Side-chain swaps in an antibody Fv against molybdopterin synthase

The target was the catalytic subunit of a bacterial molybdopterin synthase: MFVLTTKAINEIEIPPLLKSLNNGGIVLFEGVVRNHNEGRAVRSLEYECFNEMAQLEGDAIINDAFLKFGIKHIYAIHRYGHLELGEVALRVAVSAPHRTEAFFVCQFVIDEIKRRVPIWKKEHYVEGASDWVACHSCGGPHP

Starting Fv, with heavy and light chains each numbered sequentially: VH: QITLKESGPTLVKPTQTLTLTCTFSGFSLSAPYTFVSWIRQPPGKALEWLALIDSTGLKLNNPSLKSRLTVTKDTSKNQVVLTMTNMDPVDTATYYCARQRRRSRLDYWGQGTLVTVSS VL: DIQMTQSPSSLSTSVGDRVTITCRASQGISNKLAWYQQKPGKAPKLLIYEASTLQSGVASRFSGSGSGTDFTFTISSLQPEDVATYFCQQGYKSPLTFGQGTKLEIK

Here is the predicted structure of the unmutated complex.
Amino acid sequence: MFVLTTKAINEIEIPPLLKSLNNGGIVLFEGVVRNHNEGRAVRSLEYECFNEMAQLEGDAIINDAFLKFGIKHIYAIHRYGHLELGEVALRVAVSAPHRTEAFFVCQFVIDEIKRRVPIWKKEHYVEGASDWVACHSCGGPHP
Amino acid sequence: QITLKESGPTLVKPTQTLTLTCTFSGFSLSAPYTFVSWIRQPPGKALEWLALIDSTGLKLNNPSLKSRLTVTKDTSKNQVVLTMTNMDPVDTATYYCARQRRRSRLDYWGQGTLVTVSS
Amino acid sequence: DIQMTQSPSSLSTSVGDRVTITCRASQGISNKLAWYQQKPGKAPKLLIYEASTLQSGVASRFSGSGSGTDFTFTISSLQPEDVATYFCQQGYKSPLTFGQGTKLEIK
């Protein structure tokens, strides 16, 4: 399940269906607004999304994870709008029979969200100008 | 320099399927914030958005035409293809492809191709 | 679908005059509004996006304002080459929708 929201993610409970399955691994990832980015002090963060395409891509990523790994208990939620320091921007939860699968699927889902989902961020720096960047460019191993 | 160009038939009979190809250069569909959209304009009438496609091949269609429209891509050829089934004389229009960027702007357009549907 | 209504449908003014065209959305669209110029037999050209941001390479005599449902497009001093039809377009929600156009002529 892939969810877009303007509501604070820390107030949203993980669906019980992730906890009702076989003994195994549950992996939880949270992407949180930090006070620095690329050596610059950050005041806050804003996300903008193309909601309709973002929902389609998110749903496709969840389906791709099922087709590739056989794991169906996947919950991903991405916040958009204005976020303060320490607020959660992205939460991904995966329940799988074993921990190795849970970690692989969680990483796959995160990487595909950053690559495919049309969500853009603008970091509001304490000093200097800000601009909108694609989330996949912010998650890359290089500039 | 960014360009788009529509190609395909200019005359189609009622009930036939229209296939139009958009060939573009100067950008890649794989570039961030980039979509290709199809828009049509009946003679003397308002523009009507038809569909868009993204880098992964996912698409949005105008709900009023959803069952009739298919959009596909060939990224290696810088091409997007519109297929529209069961053509009717009311579908007579100039058909454009355009690059769509974030904030829903259509910043580069092809010259358009007039498609006439008549017996 | 979000309906876009332009006013006036046509306008005839003199070179050097200030031109104002309005666009109203049937529901709030934030600032997700673009303006296009279309000359006879040509494709539309993007002038303004996000209600007020001038597209690169577009003359500074063109401007836009507004938010929510009511938007305004302005040409500060009409030039002969500005004879065209002008369209607004909302980009808030699919399907993207366009105004019916305003035909601008010189007296």
């Amino acid at each position: 399940m892939f969810v877009l929201t303007t509501k604070a993610i820390n107030e949203i409970e993980i669906p019980p269906l992730l906890k009702s399955l076989n003994n195994g691994g549950i992996v939880l990832f949270e992407g949180v607004v930090r006070n620095h980015n690329e050596g610059r002090a950050v005041r806050s963060l804003e996300y903008e999304c193309f909601n309709e395409m973002a929902q389609l891509e998110g749903d496709a990523i969840i389906n791709d994870a099922f087709l590739k790994f056989g794991i169906k208990h996947i919950y991903a939620i991405h916040r958009y709008g204005h976020l303060e320091l320490g607020e959660v921007a992205l939460r991904v939860a995966v329940s799988a029979p074993h921990r190795t699968e849970a970690f692989f699927v969680c990483q796959f889902v995160i990487d595909e969200i950053k690559r495919r989902v049309p969500i853009w961020k603008k970091e509001h720096y304490v000093e200097g100008a800000s601009d909108w960047v694609a989330c996949h460019s912010c998650g890359g191993p290089h500039p | 320099q960014i360009t788009l160009k529509e190609s395909g038939p200019t005359l189609v009979k009622p009930t036939q399927t229209l296939t139009l190809t958009c060939t573009f250069s100067g950008f890649s569909l794989s570039a961030p914030y980039t979509f290709v959209s199809w828009i049509r304009q009946p003679p003397g009438k308002a523009l009507e958005w038809l569909a868009l496609i993204d880098s992964t091949g996912l698409k949005l269609n105008n709900p009023s035409l959803k069952s009739r429209l298919t959009v596909t891509k060939d990224t290696s050829k810088n091409q997007v293809v519109l297929t529209m089934t069961n053509m009717d004389p009311v579908d007579t229009a100039t058909y454009y492809c355009a690059r769509q960027r974030r904030r829903s702007r259509l910043d580069y357009w092809g010259q358009g191709t007039l498609v006439t549907v008549s017996s | 679908d979000i309906q876009m209504t332009q006013s006036p449908s046509s306008l005839s003014t003199s070179v050097g005059d200030r031109v104002t065209i309005t666009c109203r959305a049937s529901q709030g669209i934030s600032n997700k509004l673009a303006w296009y110029q279309q000359k006879p037999g040509k494709a539309p050209k993007l002038l303004i996006y996000e209600a007020s941001t001038l597209q690169s390479g577009v003359a500074s005599r063109f401007s836009g304002s507004g938010s929510g449902t009511d938007f305004t497009f302005t040409i500060s001093s009409l030039q002969p080459e500005d004879v065209a039809t002008y369209f607004c377009q909302q980009g808030y929600k699919s399907p993207l929708t366009f105004g019916q156009g305003t035909k601008l002529e010189i007296k």

All structures and effects on binding were predicted by computer rather than measured.

Design 1. Swapping heavy tyrosine 33 to valine in CDR-H1 and heavy threonine 56 to glutamine in CDR-H2 was predicted to impair binding. The tyrosine had rested against target Trp120 and Ala134, and the threonine had hydrogen-bonded to target Glu57. The variant could not be placed reliably, and either swap could have been responsible. The starting Fv remained the working design.

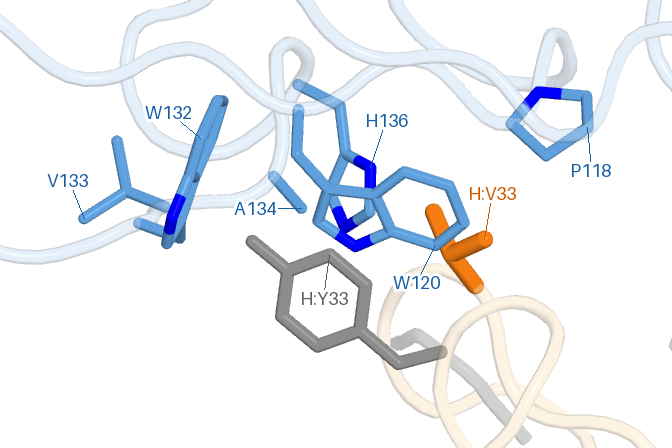
Heavy tyrosine 33 (gray, old) to valine (orange, new), with target residues including Trp120, Ala134 and His136 in blue. In every panel, a dashed line is a polar contact in that particular model; some don't hold up in repeat predictions, and the text doesn't count them.

Design 2. For heavy proline 32 to alanine, in CDR-H1, the predicted effect was positive. Proline had lain against target His136, whereas alanine only brushed target Arg115 through Pro118 and Trp120. The neighboring heavy Ala31 gained contact with target Arg116, suggesting that removing the rigid ring let the loop settle differently. The swap was kept.

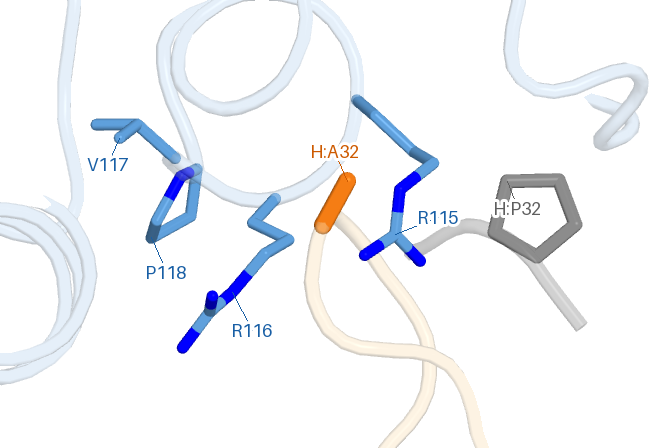
Heavy proline 32 to alanine beside target Arg115 through Pro118, with the old binder laid onto the new pose.

Design 3. With heavy arginine 102 to phenylalanine in CDR-H3 and light lysine 93 to arginine in CDR-L3, the Fv scored far below the working design. Heavy Arg102 had leaned on target Trp120 and Trp132, while light Lys93 had only grazed target Glu52. A cation may suit those rings and the nearby target Glu48, but no dependable structure emerged to support this, and the swaps were not separated. Both were dropped.

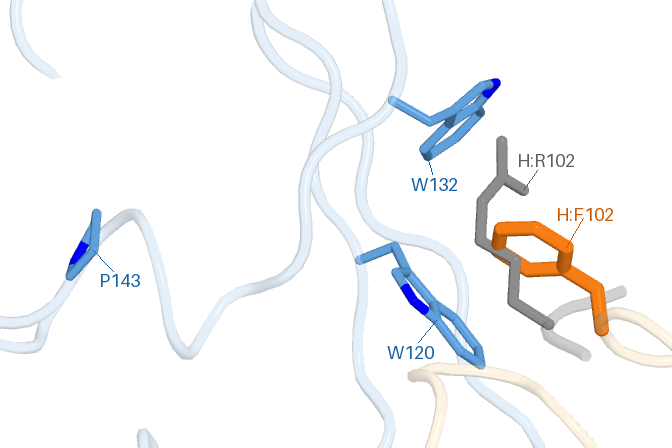
Heavy arginine 102 to phenylalanine, with target Trp120, Trp132 and Pro143.

Design 4. Changing heavy glycine 57 to aspartate and heavy leucine 58 to asparagine, both in CDR-H2, had a strongly negative predicted effect. The glycine had made no lasting contact, but the leucine had covered target Leu56 and Glu57. Lost nonpolar contact, a stiffer backbone or added charge near that glutamate were all plausible causes, since the new binding geometry was uncertain. Neither swap was retained.

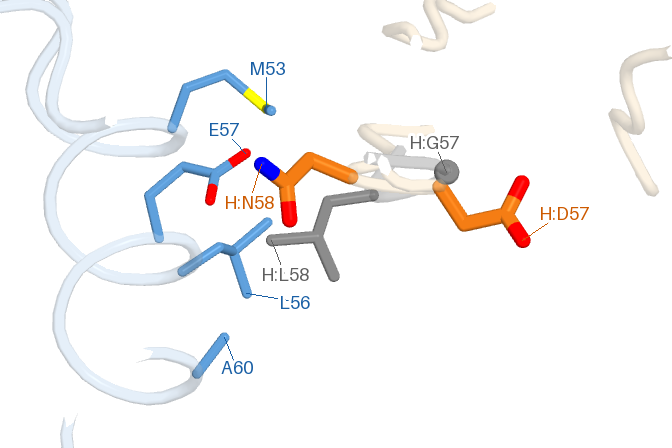
Heavy glycine 57 to aspartate and leucine 58 to asparagine, laid onto the earlier pose near target Met53, Leu56 and Glu57.

Design 5. Heavy alanine 32 to phenylalanine was predicted to impair binding severely. Alanine had fitted lightly alongside target Arg115 through Pro118, and the model found no convincing placement with phenylalanine. The ring was probably too bulky for this spot, and alanine stayed.

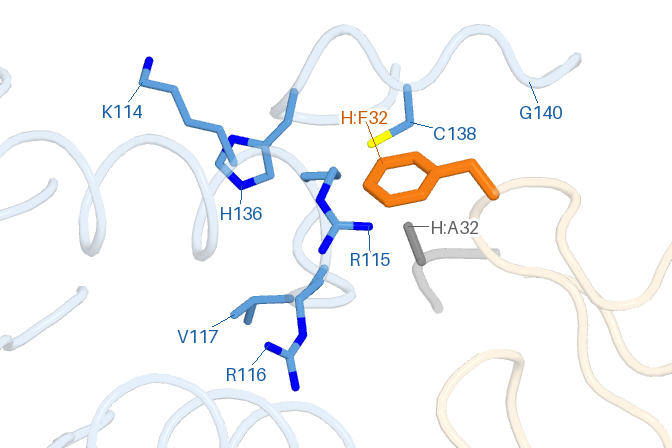
Heavy alanine 32 to phenylalanine, laid onto the earlier pose near target Lys114 through Val117 and His136.

Design 6. An Fv carrying heavy aspartate 54 to tyrosine, in CDR-H2, was predicted to bind more tightly. Aspartate had touched target Met53 but held a negative charge close to target Glu57. Tyrosine lay against both, reached target Arg116 and Pro118, and hydrogen-bonded to the Arg116 backbone. Heavy Tyr33 also gained hydrogen bonds to the backbone of target Lys114 and Val117, although heavy Ala31 and Leu52 lost contact with target Arg116 and Met53, respectively. Relief of repulsion and broader packing probably both helped, and this became the working design.

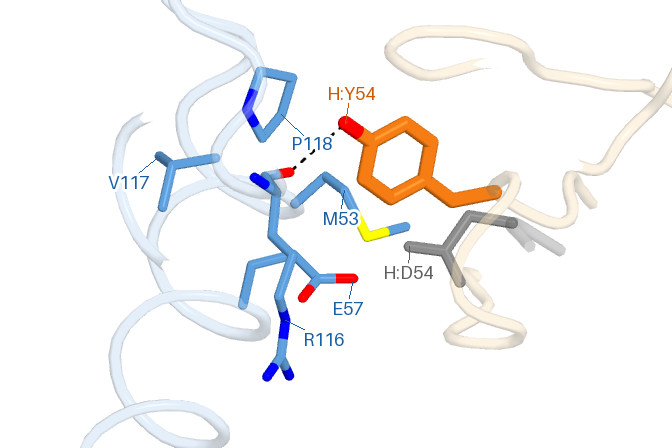
Heavy aspartate 54 to tyrosine among target Met53, Glu57, Arg116 and Pro118.

Design 7. Returning heavy alanine 32 to proline while swapping heavy leucine 58 to glutamine gave an Fv that scored above the working design. At heavy position 32, either residue merely skimmed target Arg115. Glutamine preserved leucine's contacts with target Met53, Leu56 and Glu57 and added a hydrogen bond to the glutamate. Its length and polar tip may suit this partly nonpolar, partly charged helix face, although neither swap's contribution was isolated. Both were carried forward.

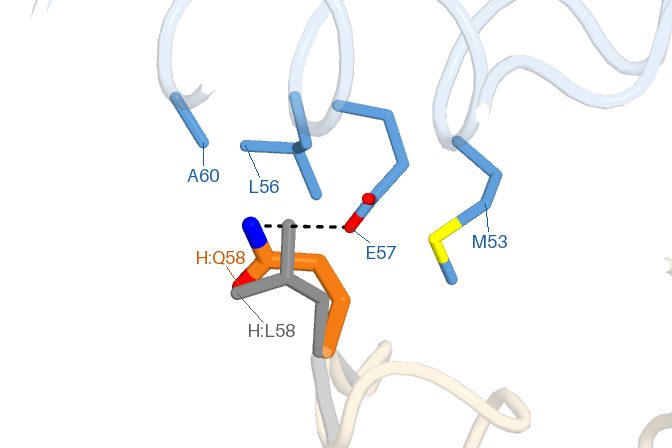
Heavy leucine 58 to glutamine, with target Met53, Leu56, Glu57 and Ala60.

Design 8. The predicted effect of heavy tyrosine 33 to methionine was neutral. Methionine still met target Val117, Pro118 and Trp120, but gave up the backbone hydrogen bonds and the contacts with target Ile119, Ala134 and His136. New hydrogen bonds from heavy Arg103 to target Asn51 and the Cys49 backbone may have compensated. Tyrosine was retained.

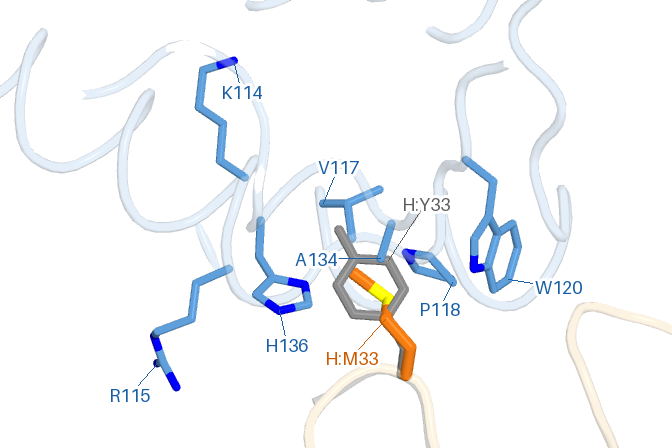
Heavy tyrosine 33 to methionine, with target Lys114, Val117, Pro118 and Trp120.

Design 9. Swapping heavy serine 55 to phenylalanine, in CDR-H2, was predicted to improve binding. Serine had had no stable partner, whereas the ring settled against target Arg116, a type of side chain that pairs well with aromatic faces. Heavy Arg103 also gained a hydrogen bond to the target Cys49 backbone. These gains apparently outweighed the packing lost between heavy Tyr54 and target Arg116, and between heavy Tyr33 and target Val117 and Ile119. The swap joined the working design.

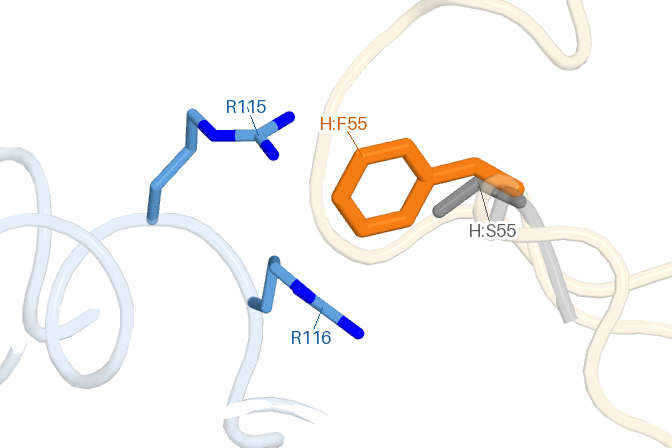
Heavy serine 55 to phenylalanine beside target Arg115 and Arg116.

Design 10. Heavy phenylalanine 55 to tyrosine scored about level with the working design. Packing against target Arg116 gave way to a hydrogen bond with the target Arg115 backbone, and heavy Arg101 picked up contacts with target Pro143. The trade appeared even, and phenylalanine stayed.

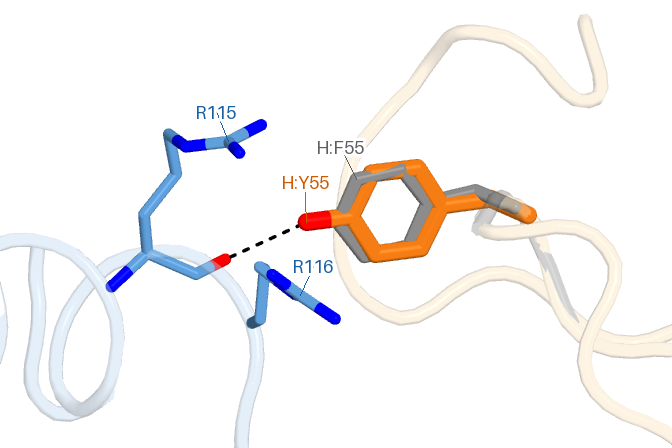
Heavy phenylalanine 55 to tyrosine beside target Arg115 and Arg116.

Design 11. With heavy tyrosine 54 to lysine and, in CDR-H3, heavy arginine 103 to histidine, the Fv was predicted to bind much more weakly. Lysine formed a salt bridge with target Glu57 and kept the backbone hydrogen bond, but lost target Pro118. Histidine hydrogen-bonded to target Glu48 and touched Trp132, abandoning target Cys49 and Phe50. Heavy Arg102 also lost its salt bridge to target Glu48, and heavy Tyr33 its hold on target Lys114 and Pro118. The new charge pair seemingly could not offset such widespread losses. Neither swap could be blamed alone, and both were discarded.

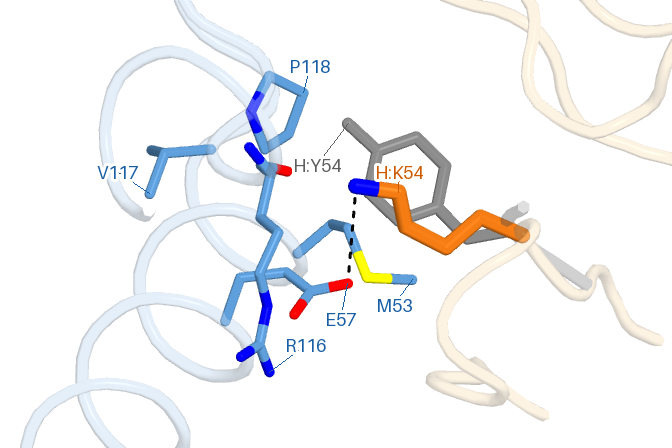
Heavy tyrosine 54 to lysine among target Met53, Glu57, Arg116 and Pro118.

Design 12. Heavy glutamine 100 to isoleucine, in CDR-H3, left predicted binding about the same. Glutamine had scarcely reached target Phe50, and isoleucine found no consistent partner, suggesting a peripheral position. Nearby, heavy Arg103 exchanged its contacts with target Cys49 and Phe50 for a salt bridge to target Glu48. The swap was not adopted.

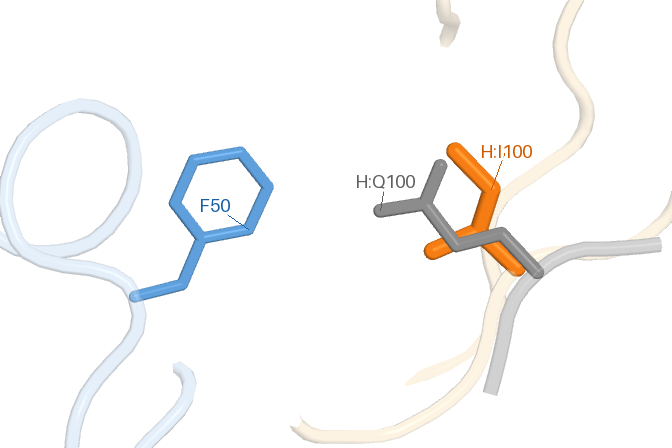
Heavy glutamine 100 to isoleucine, with target Phe50.

Design 13. Changing heavy proline 32 to threonine had no clear predicted effect. A glancing contact with target Arg115 was replaced by packing against target His136. Heavy Tyr33 regained target Val117, while heavy Arg103 lost its packing against target Glu48. Threonine was presumably small enough to fit, but proline remained.

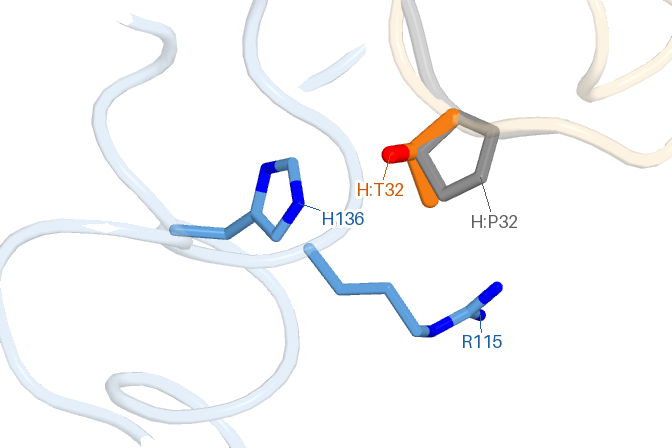
Heavy proline 32 to threonine, with target Arg115 and His136.

Design 14. An Fv with light serine 94 to asparagine, in CDR-L3, scored on a par with the working design. Serine had hydrogen-bonded to target Glu52. Asparagine did so through its backbone, which needs no particular side chain, and its added packing against target Phe50 and Glu52 brought no evident benefit. Serine was kept.

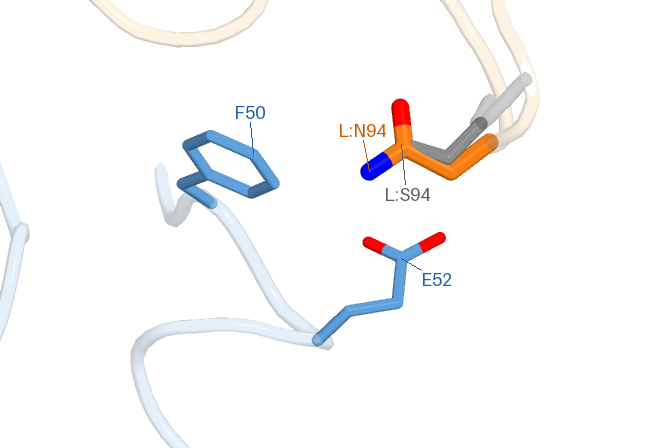
Light serine 94 to asparagine near target Phe50 and Glu52.

Design 15. Heavy tyrosine 33 to arginine was predicted neither to improve nor to impair binding. Arginine kept target Trp120 and Ala134 and the hydrogen bond to the target Lys114 backbone. Further bonds to the backbone of target Val117 and Ile119 perhaps balanced the lost contacts with target Pro118 and His136. The working design was unchanged.

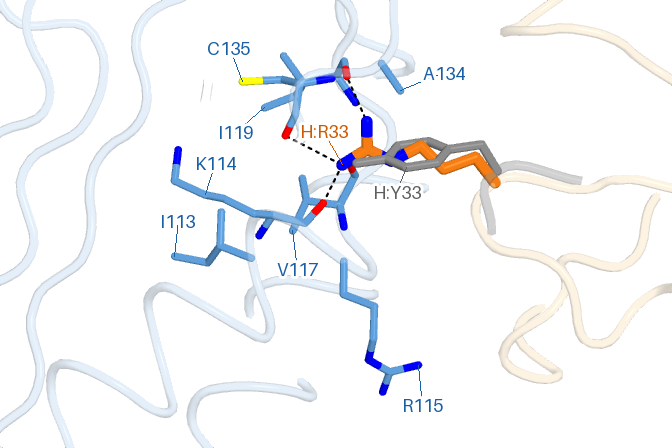
Heavy tyrosine 33 to arginine, with target Lys114, Val117, Ile119 and Ala134.

The best overall was design 9, which scored far above the starting Fv and had a confidently predicted interface. With heavy Pro32 restored, its net swaps all lay in heavy CDR-H2: aspartate 54 to tyrosine, serine 55 to phenylalanine and leucine 58 to glutamine.

Final sequence: VH: QITLKESGPTLVKPTQTLTLTCTFSGFSLSAPYTFVSWIRQPPGKALEWLALIYFTGQKLNNPSLKSRLTVTKDTSKNQVVLTMTNMDPVDTATYYCARQRRRSRLDYWGQGTLVTVSS VL: DIQMTQSPSSLSTSVGDRVTITCRASQGISNKLAWYQQKPGKAPKLLIYEASTLQSGVASRFSGSGSGTDFTFTISSLQPEDVATYFCQQGYKSPLTFGQGTKLEIK

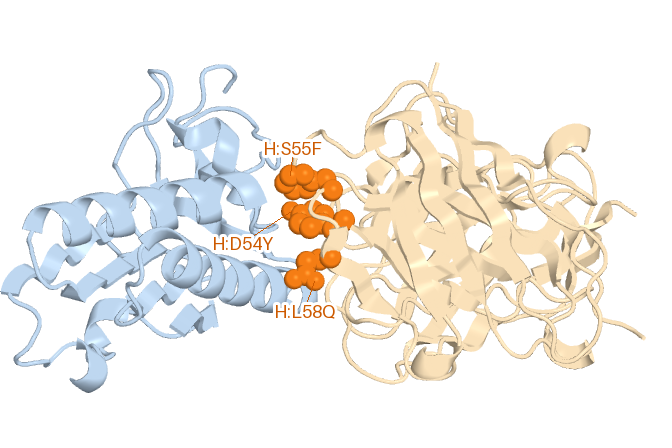
The final complex, with the target pale blue, the binder pale orange and side chains that differ from the start as orange spheres.

Against this target, the predictions favored aromatic rings at heavy positions 54 and 55, facing target Met53, Glu57, Arg116 and Pro118. They also favored uncharged polar residues beside target Glu57, where heavy Thr56 supplied a hydrogen bond and heavy Gln58, in the final model, only packing. Heavy position 33 accepted tyrosine, methionine or arginine, all long enough to reach target Trp120. The nonpolar heavy Phe35, Leu52 and Leu60 covered target Phe50, although they were never varied. The positively charged heavy Arg102, heavy Arg103 and light Lys32 surrounded target Glu48.

The predictions argued against a bulky ring at heavy position 32 and an acid at heavy position 54. Less certainly, because the evidence came from paired swaps, they disfavored replacing heavy Arg102, Arg103 or Thr56, shortening heavy residues 33 or 58, and placing lysine at heavy position 54 or aspartate at heavy position 57.